Engineer: The target is an HPt domain-containing protein from Terasakiella: MTDQSEMLEKLKLLRERFTQRLKDTHTEISTWSGNSHITALIEICHKLAGTAGTYGYGELSVEMKTLELQLIDIKDQDLTDEQALTLYKKAEETIKNALK

The starting design is a 71-residue minibinder: SAADKFSSELFLEDSREILKMLEGIPNISEKAVDILLNFVKNARNLSPEERREFEKIIEKIEKIKARVRAQ

Modelled complex:
Amino acid sequence: MTDQSEMLEKLKLLRERFTQRLKDTHTEISTWSGNSHITALIEICHKLAGTAGTYGYGELSVEMKTLELQLIDIKDQDLTDEQALTLYKKAEETIKNALK
Amino acid sequence: SAADKFSSELFLEDSREILKMLEGIPNISEKAVDILLNFVKNARNLSPEERREFEKIIEKIEKIKARVRAQ
Repeated sequence: MTDQSEMLEKLKLLRERFTQRLKDTHTEISTWSGNSHITALIEICHKLAGTAGTYGYGELSVEMKTLELQLIDIKDQDLTDEQALTLYKKAEETIKNALK
Repeated sequence: SAADKFSSELFLEDSREILKMLEGIPNISEKAVDILLNFVKNARNLSPEERREFEKIIEKIEKIKARVRAQ
């Protein structure tokens, strides 16, 4: 195997580990209820926007930056549980689409 | 927290694994070094402390690249 091929295989393995972390995060967000997870969601979006592109998830990175900015704009509002759930489900669907 | 799964510490660990792999390949090509350097350089949204740690790793990889070019 060429040394370039070895490097690309290593990056593929790192991407696969990142993909498993995406699956786990999708599952966790799917359990969220109430309006207390907005700050956690902002942190997830921020980290994915900064790192997902490196692992080959460029579209997810862009989508998470957009969602992060939307969440920051509203974080100081008194969101209802239903409003918060809508935002959790948007993030969940975005991650699910990236995993297709 | 769920954000911890995407922490800079995990990305830093992946970058250290890449550096260790580069150090373990005796006749590595400049192209292979560049592929891995680009992986490390693509990080965004780093804290100042995280940025300092990544710069140390990048510096080591760039020294490897310079050595490979000199051959």

Where do they meet?

Analyst: Along the target's helices. The binder's first helix lies against target Arg21, Ile44 and their neighbours, while its second and third cover target Met7, Leu11, Leu14, Thr54 and Tyr55. All structures and effects here come from comparing computed models, not from measurements. Each variant edits the best binder so far, called the reference, and is judged against it.

Engineer: What is the verdict on alanine 3 to glutamate with phenylalanine 6 to asparagine: tighter, looser or the same?

Analyst: Looser, by prediction. Binder Phe6 nestles among target Phe18, Arg21, Leu22, Thr25 and Leu48, and binder Ala3 meets target Glu43 and Ile44. The variant cannot be placed reliably. Losing the ring or putting like charges together could each be responsible.

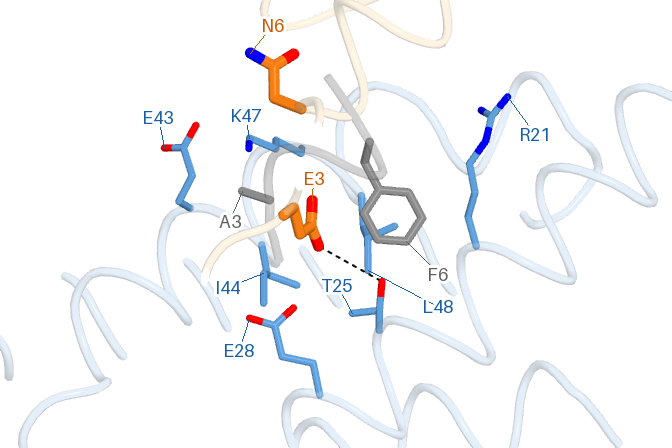
Phenylalanine 6 to asparagine and alanine 3 to glutamate, old side chains gray and new orange, with target residues including Arg21, Glu43 and Leu48 in blue. Only one of the repeated predictions is pictured each time, with dashes for its possible hydrogen bonds; the text follows the consensus of the predictions, so the two can differ.

Engineer: How does leucine 36 to tyrosine affect binding strength?

Analyst: Predicted strength is about unchanged. Both residues contact target Met7 and Leu11 from the third helix. Tyrosine adds a hydrogen bond to that methionine's backbone, perhaps offset by contacts lost elsewhere with target Asp3 and Gln4.

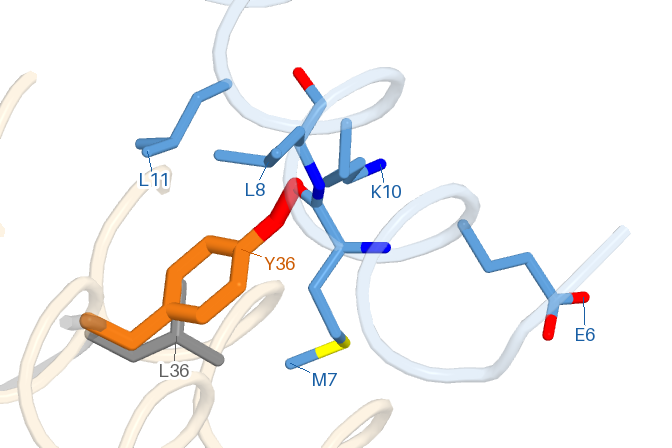
Leucine 36 to tyrosine, beside target Met7 and Leu11.

Engineer: Does serine 8 to threonine impair binding?

Analyst: No, modelled binding is left intact. This second-helix serine only grazes target Lys47, and threonine finds no lasting contact.

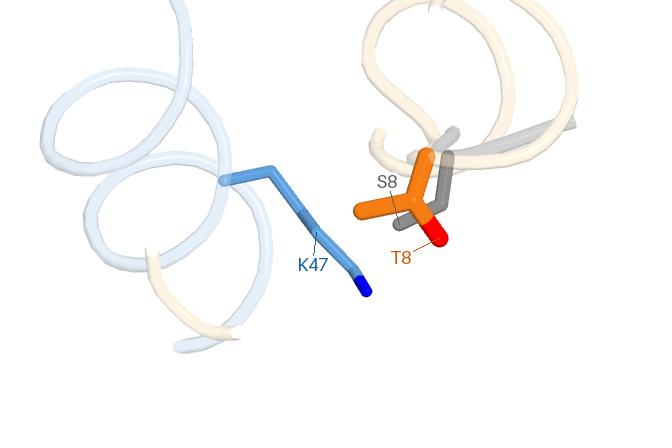
Serine 8 to threonine, near target Lys47.

Engineer: Briefly, what is the effect of serine 1 to histidine with aspartate 14 to arginine?

Analyst: Strongly negative for predicted binding, with no dependable placement. Binder Ser1 hardly reaches the target, but binder Asp14 touches target Leu14, hydrogen-bonds to target Tyr55 and forms a salt bridge with target Arg17. Reversing its charge plausibly causes repulsion, though the pairing leaves the blame uncertain.

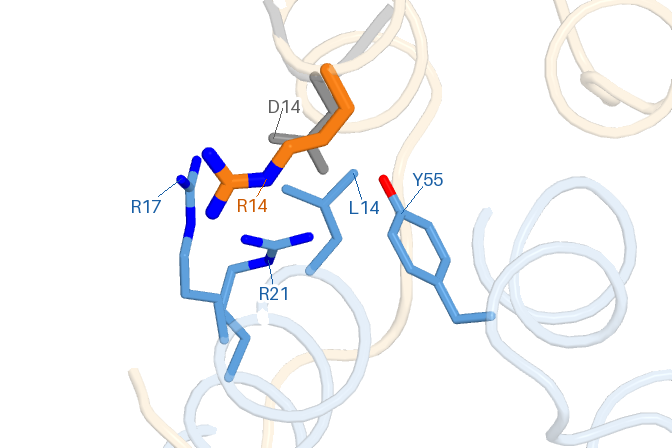
Aspartate 14 to arginine, overlaid on the reference pose, with target Leu14, Arg17 and Tyr55.

Engineer: Serine 1 to asparagine: tighter, looser or the same?

Analyst: Predicted to be about the same. A glancing contact with target Glu43 becomes a hydrogen bond, which may be worth little at a chain end where water competes.

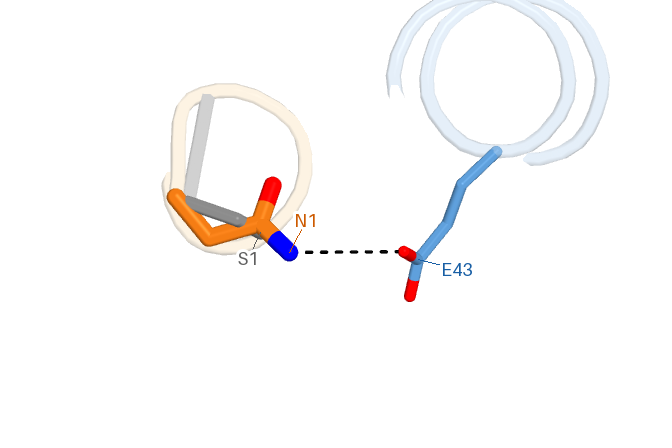
Serine 1 to asparagine, near target Glu43.

Engineer: What is the impact of asparagine 27 to tyrosine with lysine 31 to phenylalanine?

Analyst: Expected binding strength decreases, so the start remains the reference. The original residues, in a loop and the third helix, only brush target Asp3 and Gln4. The variant has no trustworthy pose, and those slight contacts do not explain why.

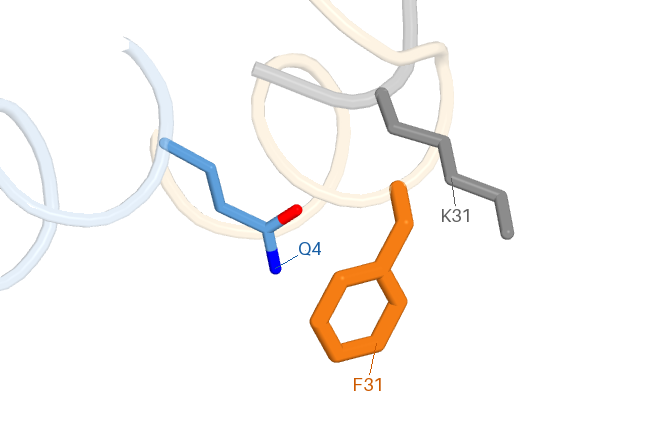
Lysine 31 to phenylalanine, near target Gln4.

Engineer: Does phenylalanine 11 to leucine impair binding?

Analyst: No, it greatly improves predicted binding, and this variant becomes the reference. From the second helix, leucine keeps the contacts with target Thr54 and Tyr55 and adds target Thr51, which also gains a hydrogen bond from binder Phe6's backbone. The smaller hydrophobic side chain may let the binder seat better, even though both salt bridges to target Arg17 disappear.

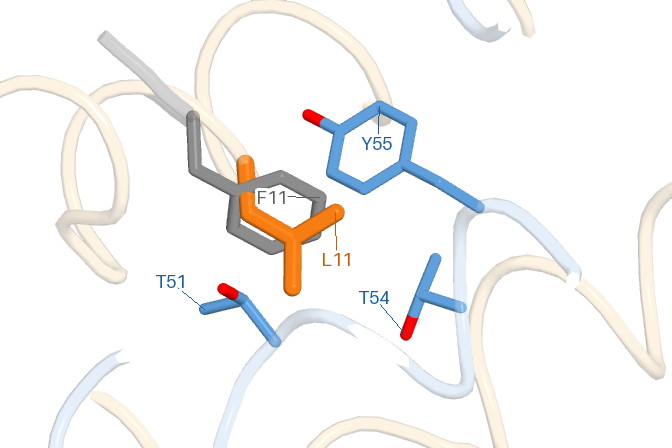
Phenylalanine 11 to leucine, with target Thr51, Thr54 and Tyr55.

Engineer: What is the effect of alanine 2 to tyrosine?

Analyst: Neutral, in the prediction. Alanine touches target Ile44 from the first helix, and tyrosine also reaches target Asp24, Thr25 and Glu28. Covering that polar patch brings no evident benefit.

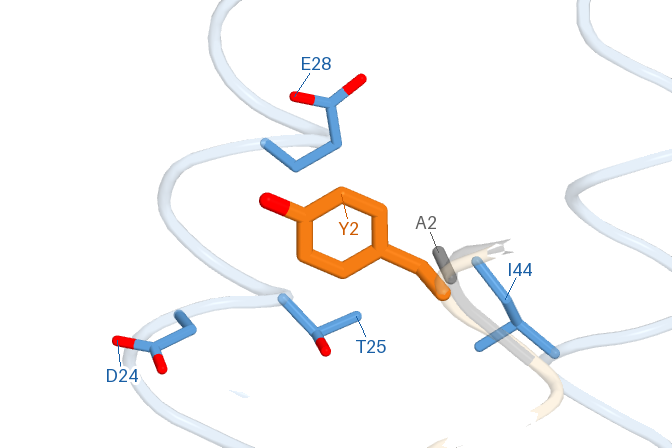
Alanine 2 to tyrosine, with target Asp24, Thr25, Glu28 and Ile44.

Engineer: And the verdict on leucine 10 to phenylalanine?

Analyst: Looser, as modelled. Leucine skims target Arg21 and Tyr55, whereas the ring rests against that arginine. Meanwhile binder Ile18 loses target Met7 and Lys10, so the added bulk may shift the second helix, at a cost that new salt bridges elsewhere do not repay.

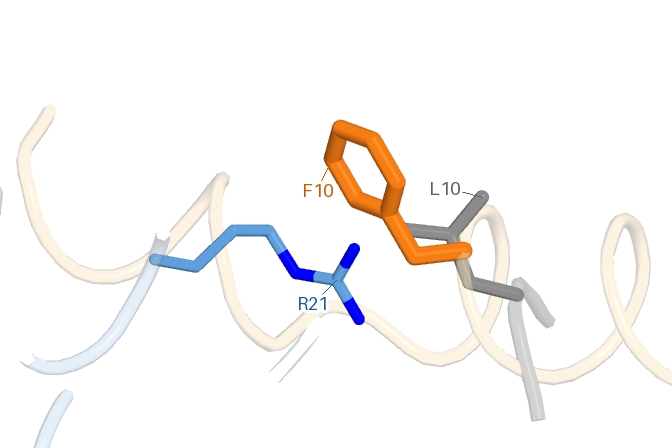
Leucine 10 to phenylalanine, beside target Arg21.

Engineer: What does asparagine 27 to threonine do to binding strength?

Analyst: Computed strength is essentially unaffected. This loop asparagine scarcely meets target Gln4, and threonine holds no contact, so little is at stake.

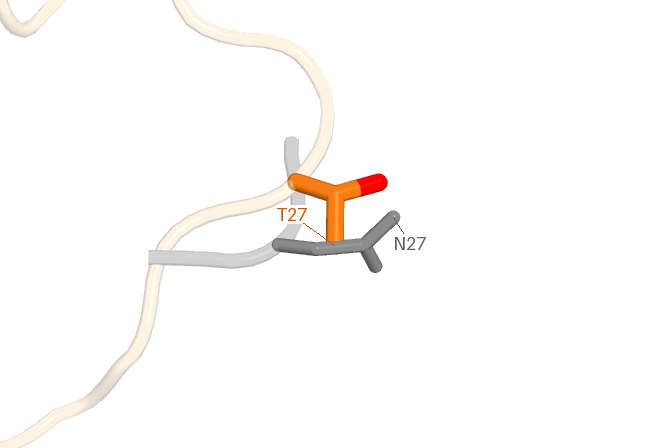
Asparagine 27 to threonine, with no target residue close enough to draw.

Engineer: Does alanine 2 to leucine with asparagine 42 to lysine impair binding?

Analyst: No, predicted binding improves, and both edits enter the reference. Binder Leu2 keeps target Ile44 and adds target Glu28. In the third helix, binder Lys42 lies against target Gly53 and Thr54, as asparagine does. Fuller hydrophobic packing may help, but tyrosine's extra contacts at position 2 bring no gain, and neither edit is isolated.

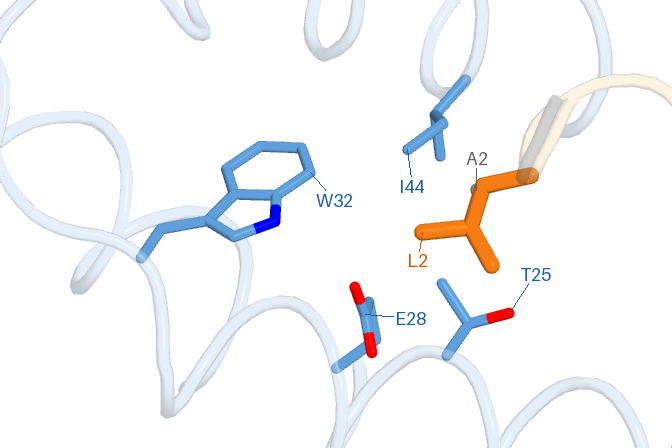
Alanine 2 to leucine, with target Thr25, Glu28, Trp32 and Ile44.

Engineer: In short, what is the effect of leucine 11 to lysine?

Analyst: Strongly negative, by prediction. Leucine fits against target Thr51, Thr54 and Tyr55, while lysine leaves the binder without a credible pose. Burying a charge there is probably costly.

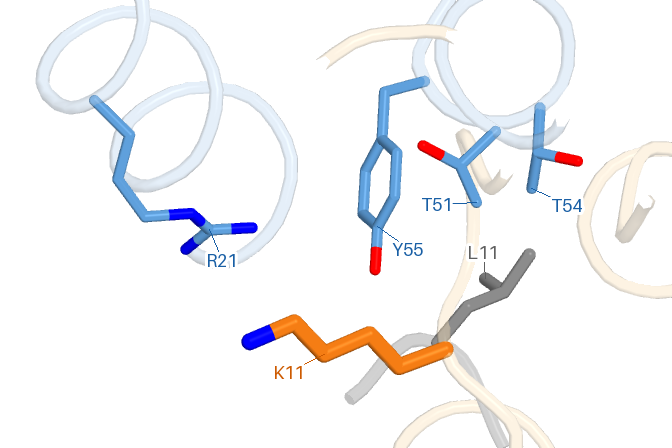
Leucine 11 to lysine, overlaid on the reference pose, with target Arg21, Thr51, Thr54 and Tyr55.

Engineer: Aspartate 14 to isoleucine: tighter, looser or the same?

Analyst: Predicted to be far looser, with the placement uncertain. Aspartate touches target Leu14 and hydrogen-bonds to target Tyr55, a bond isoleucine's side chain cannot make. The reference already lacks the salt bridge to target Arg17, which suggests that the hydrogen bond or aspartate's compact shape matters more.

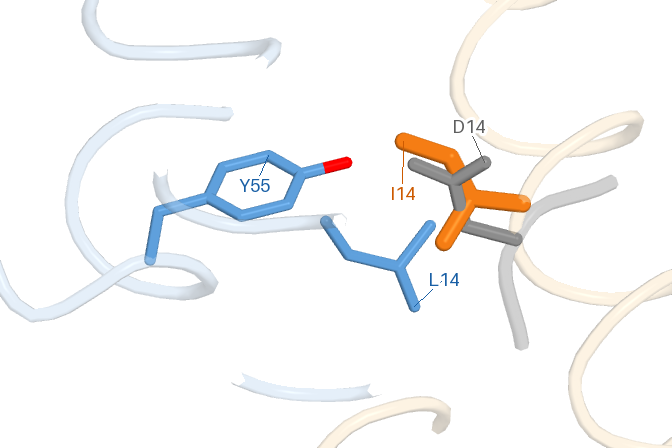
Aspartate 14 to isoleucine, with target Leu14 and Tyr55.

Engineer: What is the impact of isoleucine 28 to proline?

Analyst: Predicted binding strength increases, and the proline joins the reference. Isoleucine brushes target Gln4 and Met7, and proline only the glutamine, so direct contact does not explain the gain. Proline may stiffen the loop, where binder Ile25 now also reaches target Gln4.

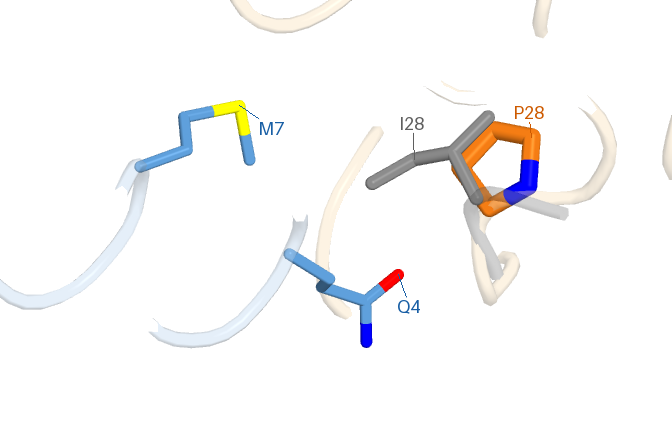
Isoleucine 28 to proline, near target Gln4 and Met7.

Engineer: Does leucine 2 to threonine with phenylalanine 6 to alanine impair binding?

Analyst: Yes, modelled binding is impaired. Threonine gives up target Glu28 and Ile44 and just grazes target Asp24. Alanine vacates the pocket around target Phe18, Leu22 and Leu48, only skimming target Lys47. Binder Ser7 gains hydrogen bonds, apparently too little to replace the combined packing.

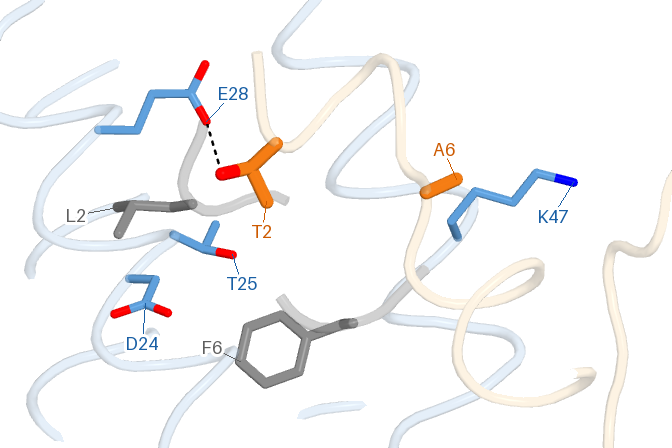
Phenylalanine 6 to alanine and leucine 2 to threonine, the old binder overlaid on the new pose, with target Asp24, Thr25, Glu28 and Lys47.

Engineer: What is the effect of isoleucine 18 to leucine with phenylalanine 39 to tyrosine?

Analyst: Neutral, as computed. Either residue at binder position 18 covers target Met7, Lys10, Leu11 and Leu14. Binder Tyr39 keeps target Leu11 and Thr54, but loses target Tyr55 and a backbone hydrogen bond. Similar shapes seem to preserve enough packing.

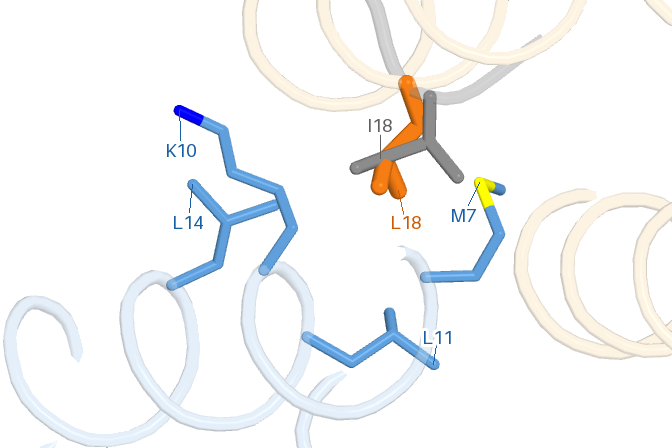
Isoleucine 18 to leucine, with target Met7, Lys10, Leu11 and Leu14.

Engineer: Your verdict on serine 29 to threonine?

Analyst: About the same predicted binding. Both loop residues hydrogen-bond to target Gln4 through backbone and hydroxyl, and threonine's added packing there makes little difference.

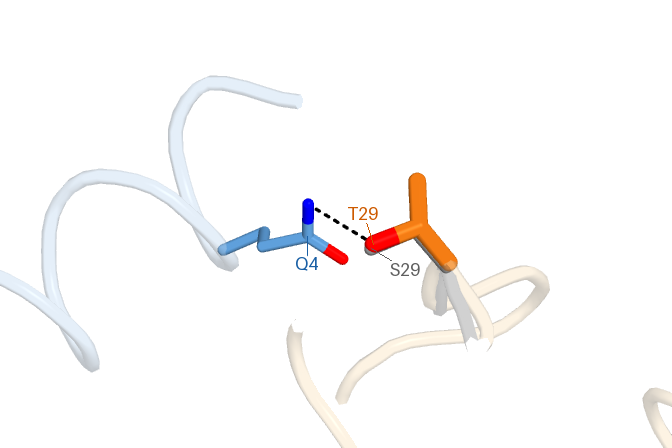
Serine 29 to threonine, beside target Gln4.

Engineer: How does isoleucine 25 to tyrosine affect binding strength?

Analyst: Expected strength holds about level. Tyrosine keeps target Asp3 and Met7, and trades target Gln4 for packing and a hydrogen bond with target Glu6. Binder Ser29 switches its bonds from target Gln4 to Asp3, suggesting the loop has comparable alternatives.

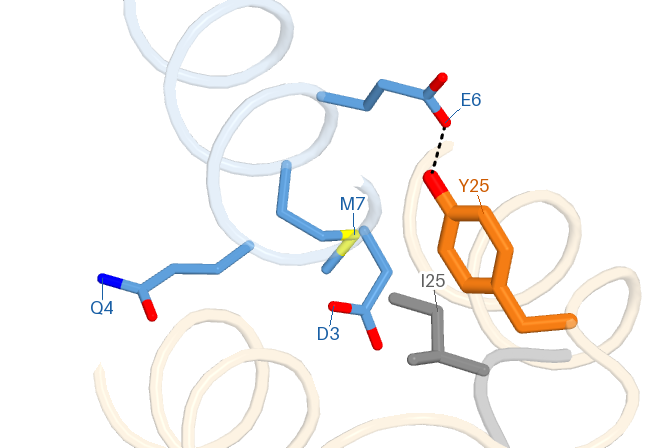
Isoleucine 25 to tyrosine, with target Asp3, Gln4, Glu6 and Met7.

Engineer: Does leucine 22 to methionine impair binding?

Analyst: No, predicted binding stays much as it is. Both hydrophobic side chains rest on target Met7 from the second helix.

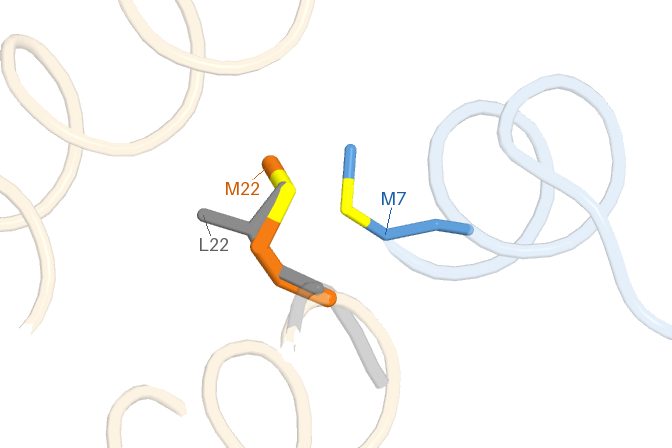
Leucine 22 to methionine, beside target Met7.

Engineer: Which design is best overall?

Analyst: This one: SLADKFSSELLLEDSREILKMLEGIPNPSEKAVDILLNFVKKARNLSPEERREFEKIIEKIEKIKARVRAQ

It carries phenylalanine 11 to leucine, alanine 2 to leucine, asparagine 42 to lysine and isoleucine 28 to proline. Its interface is confidently modelled, and its predicted binding is far better than the start's.

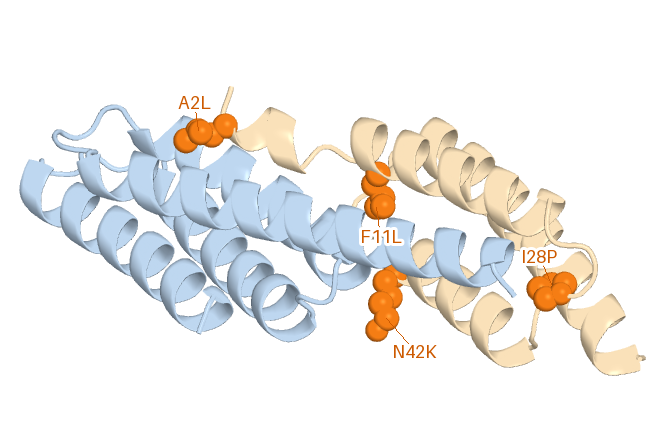
The whole final complex, target pale blue and binder pale orange, with side chains that differ from the start as orange spheres.

Engineer: So what does this target want from a binder?

Analyst: Most clearly, the predictions favor leucine at binder position 11, against target Thr51, Thr54 and Tyr55, and aspartate at 14, hydrogen-bonded to that tyrosine. They also favor proline in the loop at 28. Paired edits support phenylalanine at 6 in its largely hydrophobic pocket, and leucine at 2 together with lysine at 42.

Hydrophobic residues at binder positions 18, 22 and 39 cover the strip around target Met7, Leu11 and Leu14 and tolerate similar replacements, while extra hydrogen bonds at the edges gain little. The predictions argue against phenylalanine at 10 or 11, lysine at 11, replacing the aspartate at 14 and, less certainly, shrinking position 6 or making both 27 and 31 aromatic.